The target is a YqcI/YcgG family protein from Bartonella, possibly one domain of it, and the binder is a 76-residue miniprotein.

Target sequence: MLRFGFYNKLTAKNMMEDLINYCDNYKNFGKNTSFVAFEEPAPIQSIEVYREKFWSILKDLRMLDDREWPKHIPKNMDDPLWEFCFHGEPMFIVCNTPSHINRISRKSSTFMLTFQPRWIFLICSIQNKKQKMHSPL

Starting binder: NDNVIFSANGFDDSDEPKTPEERLAMAFARAMQRLIDYLRDGRISEEEADELHDRIIEAFQNGGDPERVVDDFFAR

Predicted structure:
Amino acid sequence: MLRFGFYNKLTAKNMMEDLINYCDNYKNFGKNTSFVAFEEPAPIQSIEVYREKFWSILKDLRMLDDREWPKHIPKNMDDPLWEFCFHGEPMFIVCNTPSHINRISRKSSTFMLTFQPRWIFLICSIQNKKQKMHSPL
Amino acid sequence: NDNVIFSANGFDDSDEPKTPEERLAMAFARAMQRLIDYLRDGRISEEEADELHDRIIEAFQNGGDPERVVDDFFAR
């Protein structure tokens, strides 16, 4: 089931309640689901601005999170086994940015985030960690 | 090609995923982005989006091809 949030300004604080409600709902039903956060259309920024915005939102979500970080997941982002976690769960997060140029696309494009519980990938993730490959980064 | 994708797991700076698991995870992410774009653009209904979502997850869990699931759903 897809869940959505729409925001004038997409920030961790503005989406926090909706994201928590999403996390609580899928745990109760055991259903596969995704949460999609849409920002209202705004003037297009550079990709560097959107990259910083993406990571700033994730950092703020971590700082505002009142749940314990999962014990088996490193807290240091430089660790190759690091995964983003929120509400006690590892999350797979994809960011789409307005990549249009100019006049035609600026009305329809928006910054958006898709959150998915990593447990739908758990089998693949466990196999990868168990093999413990020396992957360069 | 106008959309830029970032991932919290570091896929956004790499041209290629390095493992079969990373390739599958990125294929799933691309499939989900396509689903969401089609729903946002009004090309599918919410009911169709829920059906496609279930098929994408099933393909991932059963070793299928999440991106092919989306291709087949639209056929164009």

How does the starting design sit? Its first strand runs beside a target strand, with backbone hydrogen bonds from the binder's Val4, Phe6 and Ala8 to the target's Thr97, Cys95 and Ile93. The binder's Phe6 fills a pocket formed by the target's Ile47, Tyr50, Arg51 and Phe54. Its first helix crosses the target's sheet, with Phe28 against Gln116 and Phe121, and Ile36 against Val36, Phe38 and Met112. Its second helix places His53 beside the target's Leu2, Thr33 and Ser34. Every structure and every effect on binding described here is a model's reasonable estimate, not a laboratory measurement.

## Round 1: positions 3, 24 and 25

What happens if three lightly engaged binder residues become polar or charged? The replacements are Asn3 to Glu, Leu24 to His and Ala25 to Lys. Asn3 grazes the target's Asn96, Thr97 and Ser99, Leu24 grazes Cys124, and Ala25 grazes Phe92.

Together they are predicted to destabilize the complex, so the starting design remains the incumbent. The model finds no dependable placement for the variant. Perhaps Lys25 and His24 suit their greasy neighbors poorly, but the three effects cannot be separated.

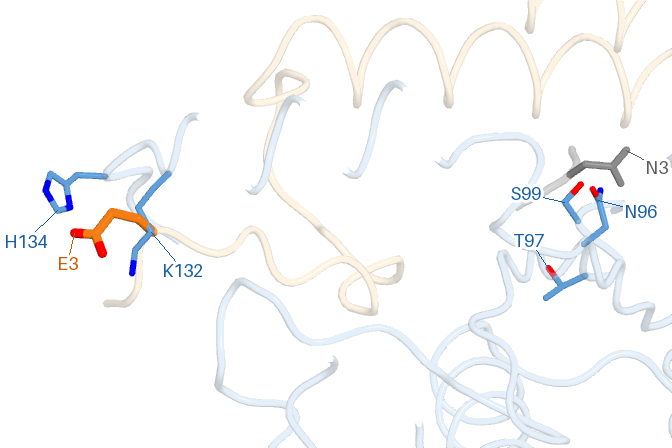
Asn3 to Glu on the earlier design's pose, near target Asn96, Thr97 and Ser99; old side chain gray, new orange, target blue. Dashes in these pictures mark polar contacts in a single prediction; a bond that most other predictions lack is treated as absent in the text.

## Round 2: positions 21 and 28

Does the first helix need its aromatic ring? Glu21 to Val changes a binder residue with no steady target contact. Phe28 to Thr changes one that lies against the target's Gln116 and Phe121.

Predicted binding is weaker, and the incumbent stays. No trustworthy arrangement emerges for the new side chains. Thr is smaller than Phe and has no ring, which may leave the target's Phe121 poorly covered.

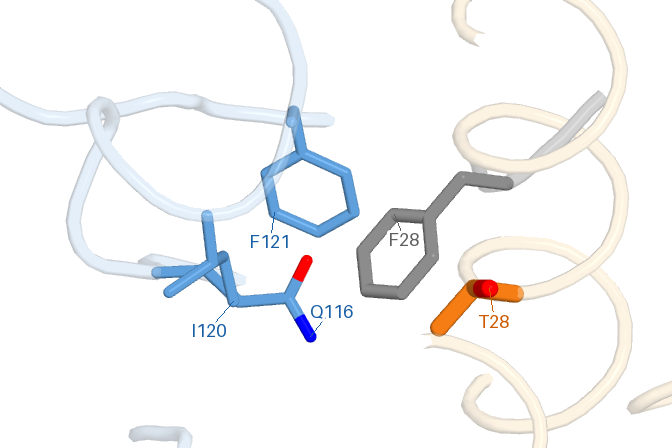
Phe28 to Thr, with target Gln116, Ile120 and Phe121.

## Round 3: positions 18 and 50

Can added aromatic rings find something to hold? Lys18 to Tyr alters a loop residue without a steady contact, while Asp50 to Phe alters a second-helix residue that lightly meets the target's Met1 and Leu2.

The pair is predicted to be deleterious, and the incumbent is unchanged. The modelled interface is too uncertain to read contact by contact. One possibility is that bulky, uncharged Phe poorly replaces a small acid at position 50.

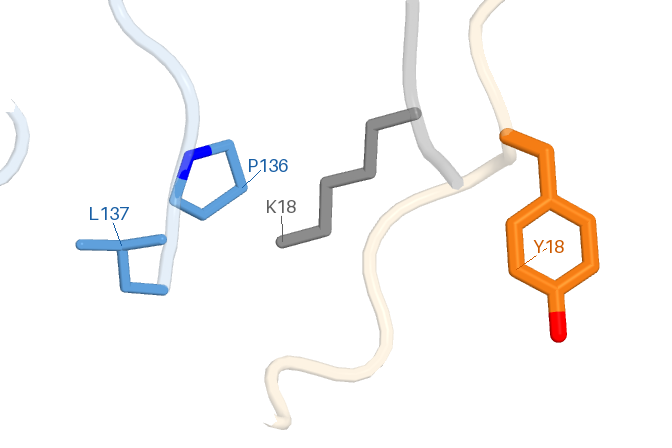
Lys18 to Tyr on the earlier design's pose, near target Pro136 and Leu137.

## Round 4: position 3

What if Asn3 loses its side chain altogether? The single replacement is Asn3 to Gly, in the loop that grazes the target's Asn96, Thr97 and Ser99.

Predicted affinity increases by a large margin, and this design becomes the incumbent. The backbones of Gly3 and Asp2 now hydrogen-bond to the target's His100, Val4 gains a backbone pairing with Ser99, and the side chain of Asn9 reaches the backbone of Ile93. Glycine's small size and flexibility probably let the loop settle closer.

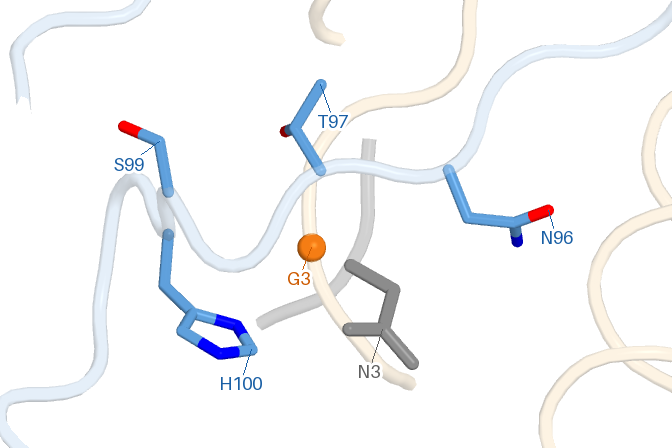
Asn3 to Gly, with target Asn96, Thr97, Ser99 and His100.

## Round 5: positions 9 and 36

Would longer side chains reach further? In Asn9 to Arg, the old side chain hydrogen-bonds to the backbones of the target's Met91 and Ile93 and rests on Phe92. In Ile36 to Met, the old one rests on the target's Phe4, Val36 and Met112.

The pair is predicted to stabilize the complex, and it is carried forward. Arg9 forms a salt bridge with the target's Glu83 and bonds to the backbone of Ile126, though it sits near the like-charged Arg118. Met36 keeps its old partners and adds the target's Phe6 and Phe38. Greater reach is a likely reason, but the two replacements are not tested apart.

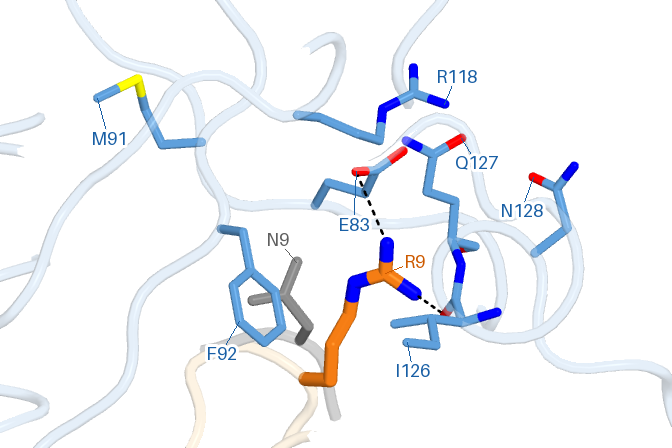
Asn9 to Arg, with target Glu83, Phe92, Arg118 and Ile126.

## Round 6: position 25

Is there room for more grease at position 25? Ala25 to Ile enlarges a first-helix residue that grazes the target's Phe92 and Val94.

The change is predicted to be neutral, so the incumbent holds. Ile25 settles against the target's Phe92 and Ile126, while elsewhere the binder's Ile5 lets go of Asn96 and its Met32 lets go of Thr114. The local gain and distant losses may roughly cancel.

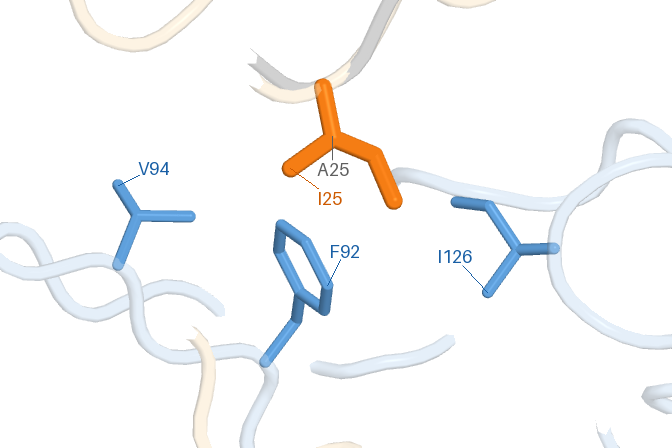
Ala25 to Ile, with target Phe92, Val94 and Ile126.

## Round 7: positions 36, 50 and 57

How much can change along both helices at once? Met36 to Phe touches a residue set among the target's Phe4, Phe6, Val36, Phe38 and Met112. Asp50 to Phe removes a side chain that hydrogen-bonds to the backbone of Leu2. Ile57 to Asn removes one resting on Asn32 and Phe121.

The trio is predicted to be strongly deleterious, and the incumbent stands. The model cannot settle how this variant docks. Phe50 cannot make the side-chain hydrogen bond that Asp50 made, a plausible part of the cost, though blame cannot be divided.

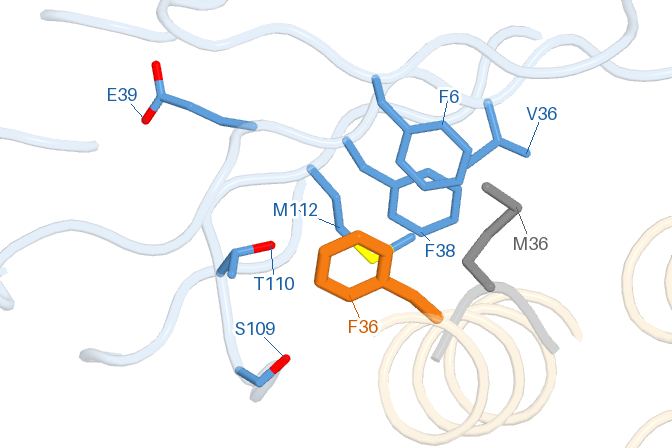
Met36 to Phe, with target Phe6, Val36, Phe38 and Met112.

## Round 8: positions 29 and 33

Can the middle of the first helix take two arginines? Ala29 to Arg starts from a small residue lying against the target's Val94, its backbone bonded to Asn96. Gln33 to Arg starts from a side chain resting on Asn96 and Met112.

Predicted binding is much weaker, and the incumbent is kept. No reliable contacts can be assigned afterwards. Arg is far larger than Ala and carries a charge, so it probably crowds a close-fitting surface; the share owed to each position is unknown.

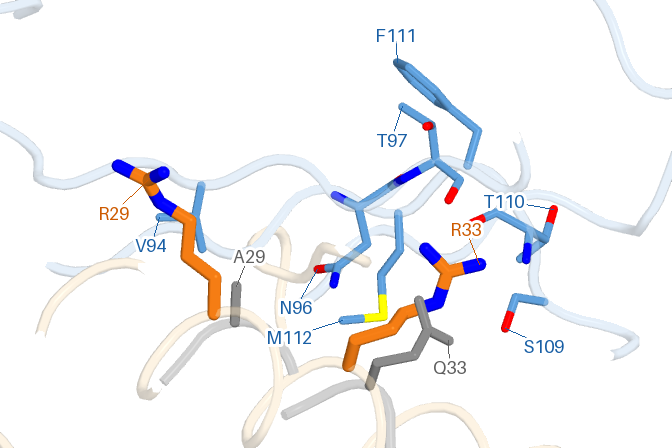
Ala29 to Arg and Gln33 to Arg on the earlier design's pose, near target Val94, Asn96 and Met112.

## Round 9: position 53

What does His53 contribute beyond its ring? His53 to Phe is the only replacement. The histidine lies against the target's Leu2, Thr33 and Ser34, and hydrogen-bonds to Ser34.

This one exchange is predicted to destabilize the complex severely, so the incumbent remains. The docked arrangement is left in doubt. Phe keeps an aromatic ring but cannot hydrogen-bond through its side chain, which suggests that the polar link to Ser34 matters.

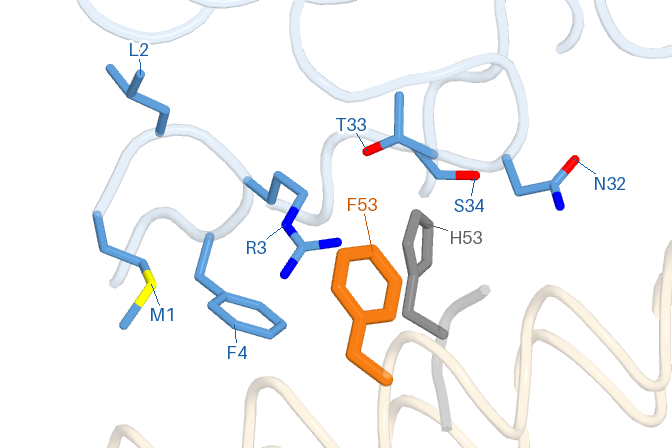
His53 to Phe, with target Leu2, Thr33 and Ser34.

## Round 10: positions 7, 8 and 46

How freely can the binding strand be rewritten? Ser7 to Val replaces a residue brushing the target's Phe54, Trp55, Phe92, Ile93 and Val94. Ala8 to Pro replaces one paired with Ile93 through the backbone and resting on it. Glu46 to Arg replaces one lying on Phe4.

Predicted affinity decreases, and the incumbent continues. The binder shifts. Val7 meets the target's Phe54 and Cys95, Pro8 only grazes Cys95, and Arg46 stays on Phe4 but nears the like-charged Arg3. Val4 loses Ile47 and its backbone bonds to Thr97. Proline's restricted backbone is a likely contributor, though not an isolated one.

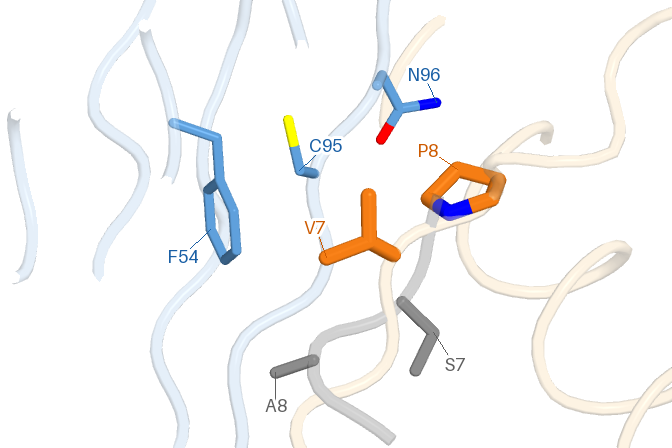
Ser7 to Val and Ala8 to Pro, with target Phe54, Cys95 and Asn96.

## Round 11: positions 7, 25 and 60

Can position 60 trade its ring for a long charged chain? Phe60 to Arg replaces a residue resting on the target's Phe92, Phe121 and Ile126. With it come Ser7 to Asn, at the same lightly touching strand position, and Ala25 to Ile, beside Phe92 and Val94.

Predicted binding is stronger, and all three replacements are carried forward. Arg60 hydrogen-bonds to the target's Gln116 and still covers Phe121; Ile25 rests on Phe92, and Asn7 touches as lightly as Ser7 did. Some contacts of Val4 and Ile5 disappear. Arg60's added polar contact may help, but the trio is never separated.

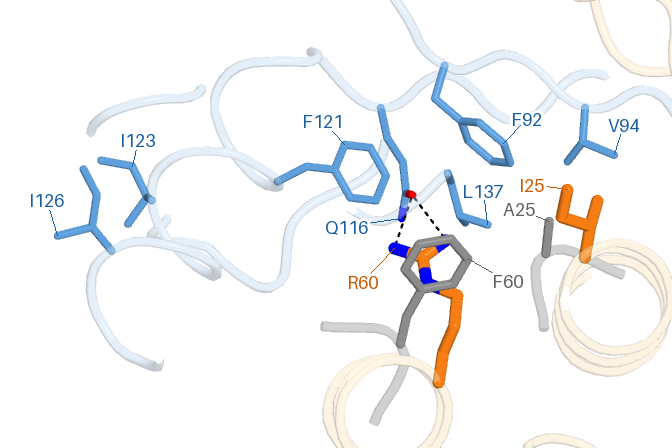
Phe60 to Arg and Ala25 to Ile, with target Phe92, Gln116, Phe121 and Ile126.

## Round 12: positions 1 and 57

Do close chemical relatives behave alike? Asn1 to Gln starts from a residue against the target's Ile47, and Ile57 to Met from one against Asn32.

The pair is predicted to be neutral, leaving the incumbent in place. Gln1 only brushes Ser99 and Ile101, while Met57 still rests on Asn32. Gln33 gains a hydrogen bond to Asn96, but Phe6 loses Ile47 and Tyr50. Met and Ile are both greasy and similar in size, which may explain the tolerance at 57.

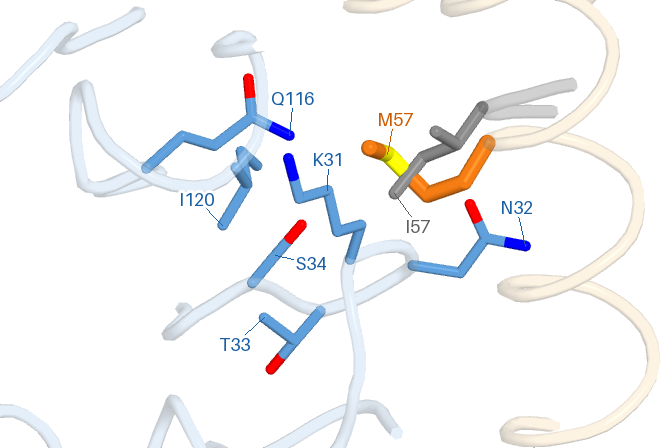
Ile57 to Met, with target Lys31, Asn32, Thr33 and Ser34.

## Round 13: positions 28 and 40

Can a branched greasy residue stand in for Phe28? Phe28 to Ile starts from a ring against the target's Phe92, Val94, Thr114 and Gln116. Arg40 to Tyr starts from a side chain against Phe6, Phe38 and Pro41.

The pair is predicted to be highly deleterious, and the incumbent survives. The binder moves: Ile28 keeps only Gln116, whereas Tyr40 retains its partners and adds a hydrogen bond to Glu40. The binder's own Phe6 loses Tyr50 and Thr97. Ile's smaller, non-aromatic side chain probably covers less surface, though Tyr40 may share the blame.

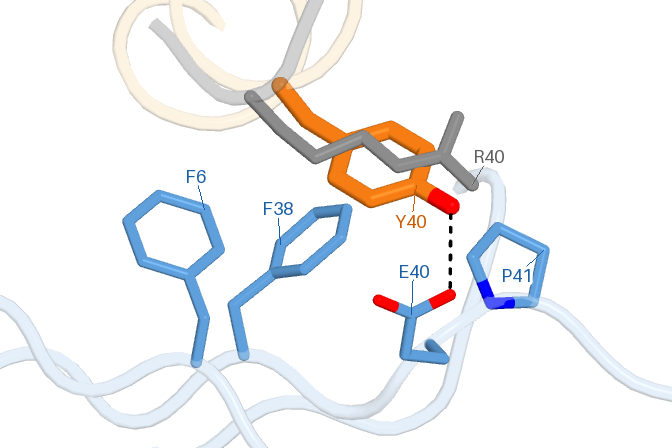
Arg40 to Tyr, with target Phe6, Phe38, Glu40 and Pro41.

## Round 14: position 54

Does the charge on Asp54 matter? Asp54 to Asn is tested alone, at a second-helix residue that grazes the target's Met1 and Asn32.

It is predicted to make no real difference, and the incumbent is retained. Asn54 still grazes Asn32 but leaves Met1. With so little contact to begin with, the lost charge probably has little to act on.

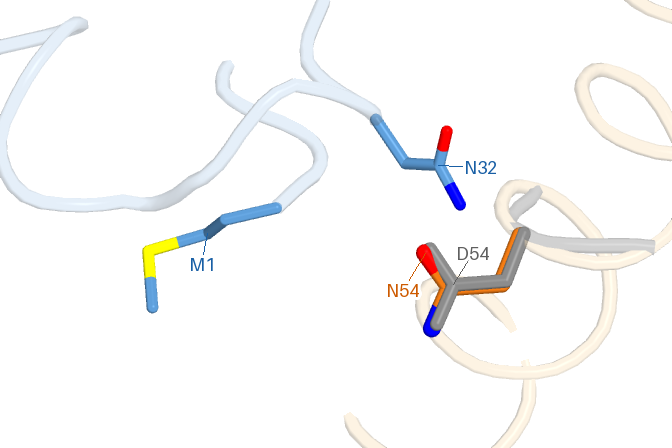
Asp54 to Asn, with target Met1 and Asn32.

## Round 15: positions 8, 21 and 58

Can three scattered positions change together? Ala8 to Leu starts from the residue paired with the target's Ile93. Glu21 to Tyr starts from one with no steady contact, and Glu58 to Asp from one hydrogen-bonded to Asn32.

Predicted affinity is essentially unchanged, so the incumbent stays. The binder shifts: Leu8 rests on Glu83 instead, Tyr21 brushes Phe92, and Asp58 keeps its bond. Val4 loses Ile47 and Thr97, while Asp54 gains hydrogen bonds to Asn32. These gains and losses may offset one another.

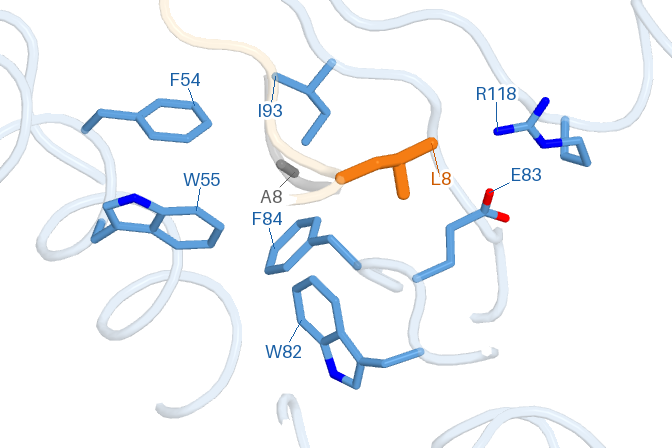
Ala8 to Leu, with target Trp82, Glu83 and Ile93.

## Round 16: positions 1, 28 and 30

If position 28 favors a ring, is a larger one welcome? Phe28 to Trp starts from contacts with the target's Phe92, Val94, Thr114 and Gln116. Asn1 to Tyr starts from Ile47, and Arg30 to Lys from a light touch on Asn96.

Together they are predicted to destabilize the complex greatly, and the incumbent stays. Yet Trp28 keeps all four partners, Lys30 still grazes Asn96, and Tyr1 gains hydrogen bonds to Asn96 and the backbone of Thr97. Ala29 loses Val94, and Arg60 loses Phe121. The contacts do not fully explain so large a drop; Trp's extra bulk may disturb the fit.

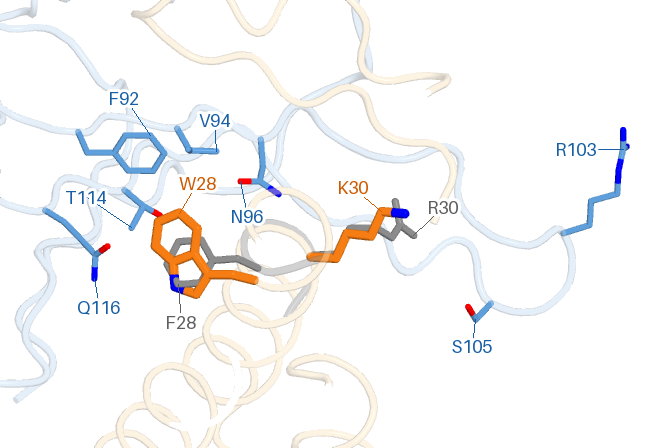
Phe28 to Trp and Arg30 to Lys, with target Phe92, Val94, Asn96, Thr114 and Gln116.

## Round 17: positions 6, 7 and 25

How much rests on the binder's Phe6? Phe6 to Ile alters the side chain held among the target's Ile47, Tyr50, Arg51, Phe54, Cys95 and Thr97. Asn7 to Asp alters a lightly touching neighbor, and Ile25 to Tyr a residue against Phe92.

Predicted binding is far weaker, and the incumbent is untouched. The model no longer commits to a binding arrangement. Ile is smaller than Phe and lacks its ring, so it probably fills the pocket less well, but the other two replacements may contribute.

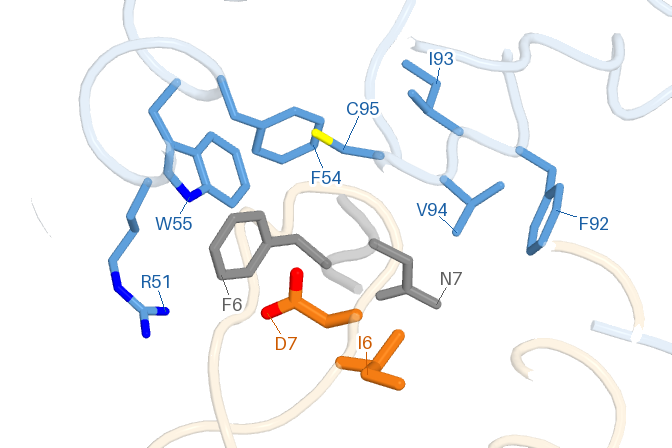
Phe6 to Ile and Asn7 to Asp on the earlier design's pose, near target Arg51, Phe54, Ile93 and Cys95.

## Round 18: position 5

Does trimming a greasy strand residue matter? Ile5 to Val is made alone, where the old side chain lightly touches the target's Val94, Cys95 and Asn96.

It is predicted to be neutral, and the incumbent keeps its place. Val5 touches the same three residues. Ala8 gains Phe54, while Ala29 loses Val94. Val and Ile are close in shape and greasiness, which probably explains the small effect.

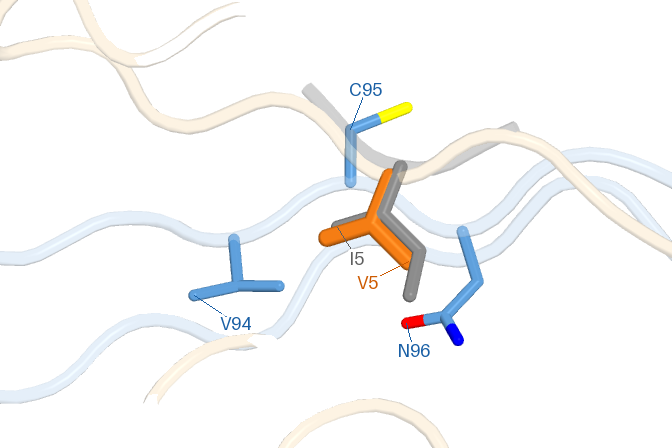
Ile5 to Val, with target Val94, Cys95 and Asn96.

## What this target wants

The overall best is the design from round 11, carrying Gly3, Asn7, Arg9, Ile25, Met36 and Arg60. Its predicted binding is far stronger than the starting design's.

Final binder: NDGVIFNARGFDDSDEPKTPEERLIMAFARAMQRLMDYLRDGRISEEEADELHDRIIEARQNGGDPERVVDDFFAR

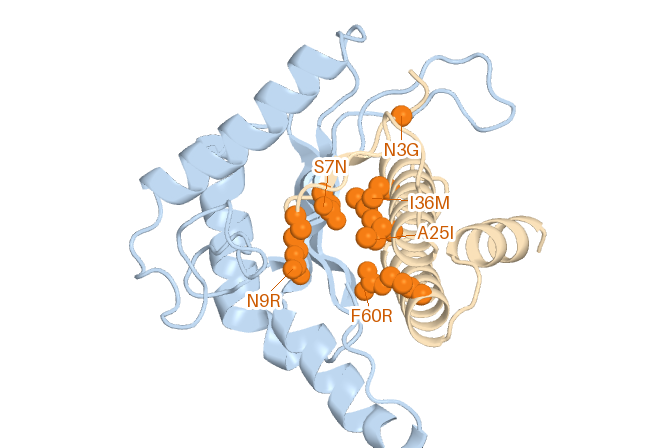
The final complex, target pale blue and binder pale orange, with the side chains that differ from the start as orange spheres.

The predictions favor a binder whose first strand keeps its backbone pairing with the target's Cys95 and Thr97, and a small, flexible Gly3 beside it. That glycine is the clearest single gain. Phe6 and Phe28 appear to want an aromatic ring of just that size: Ile at 6, and Thr, Ile or Trp at 28, all coincide with losses, though always in company.

Along the first helix, the predictions favor small Ala29, uncharged Gln33 and flexible, greasy Met36 over the target's sheet. Arginines at 29 and 33 together look costly. Position 25 accepts Ile, while Lys and Tyr appear only in losing combinations. On the second helix, His53 should stay, since Phe alone is costly there. Asp50 looks worth keeping for its bond to the backbone of Leu2, and Arg60 for its reach to Gln116 and Phe121.

Arg9 arrives with a gain, but its partner is less settled: in the final model it bonds to the backbone of Pro80 rather than to Glu83. Positions 5 and 54 tolerate their mild replacements, so they offer freedom more than affinity. Above all, the predictions warn against bulk or charge where the fit is close, and against greasy side chains where a hydrogen bond is already in place.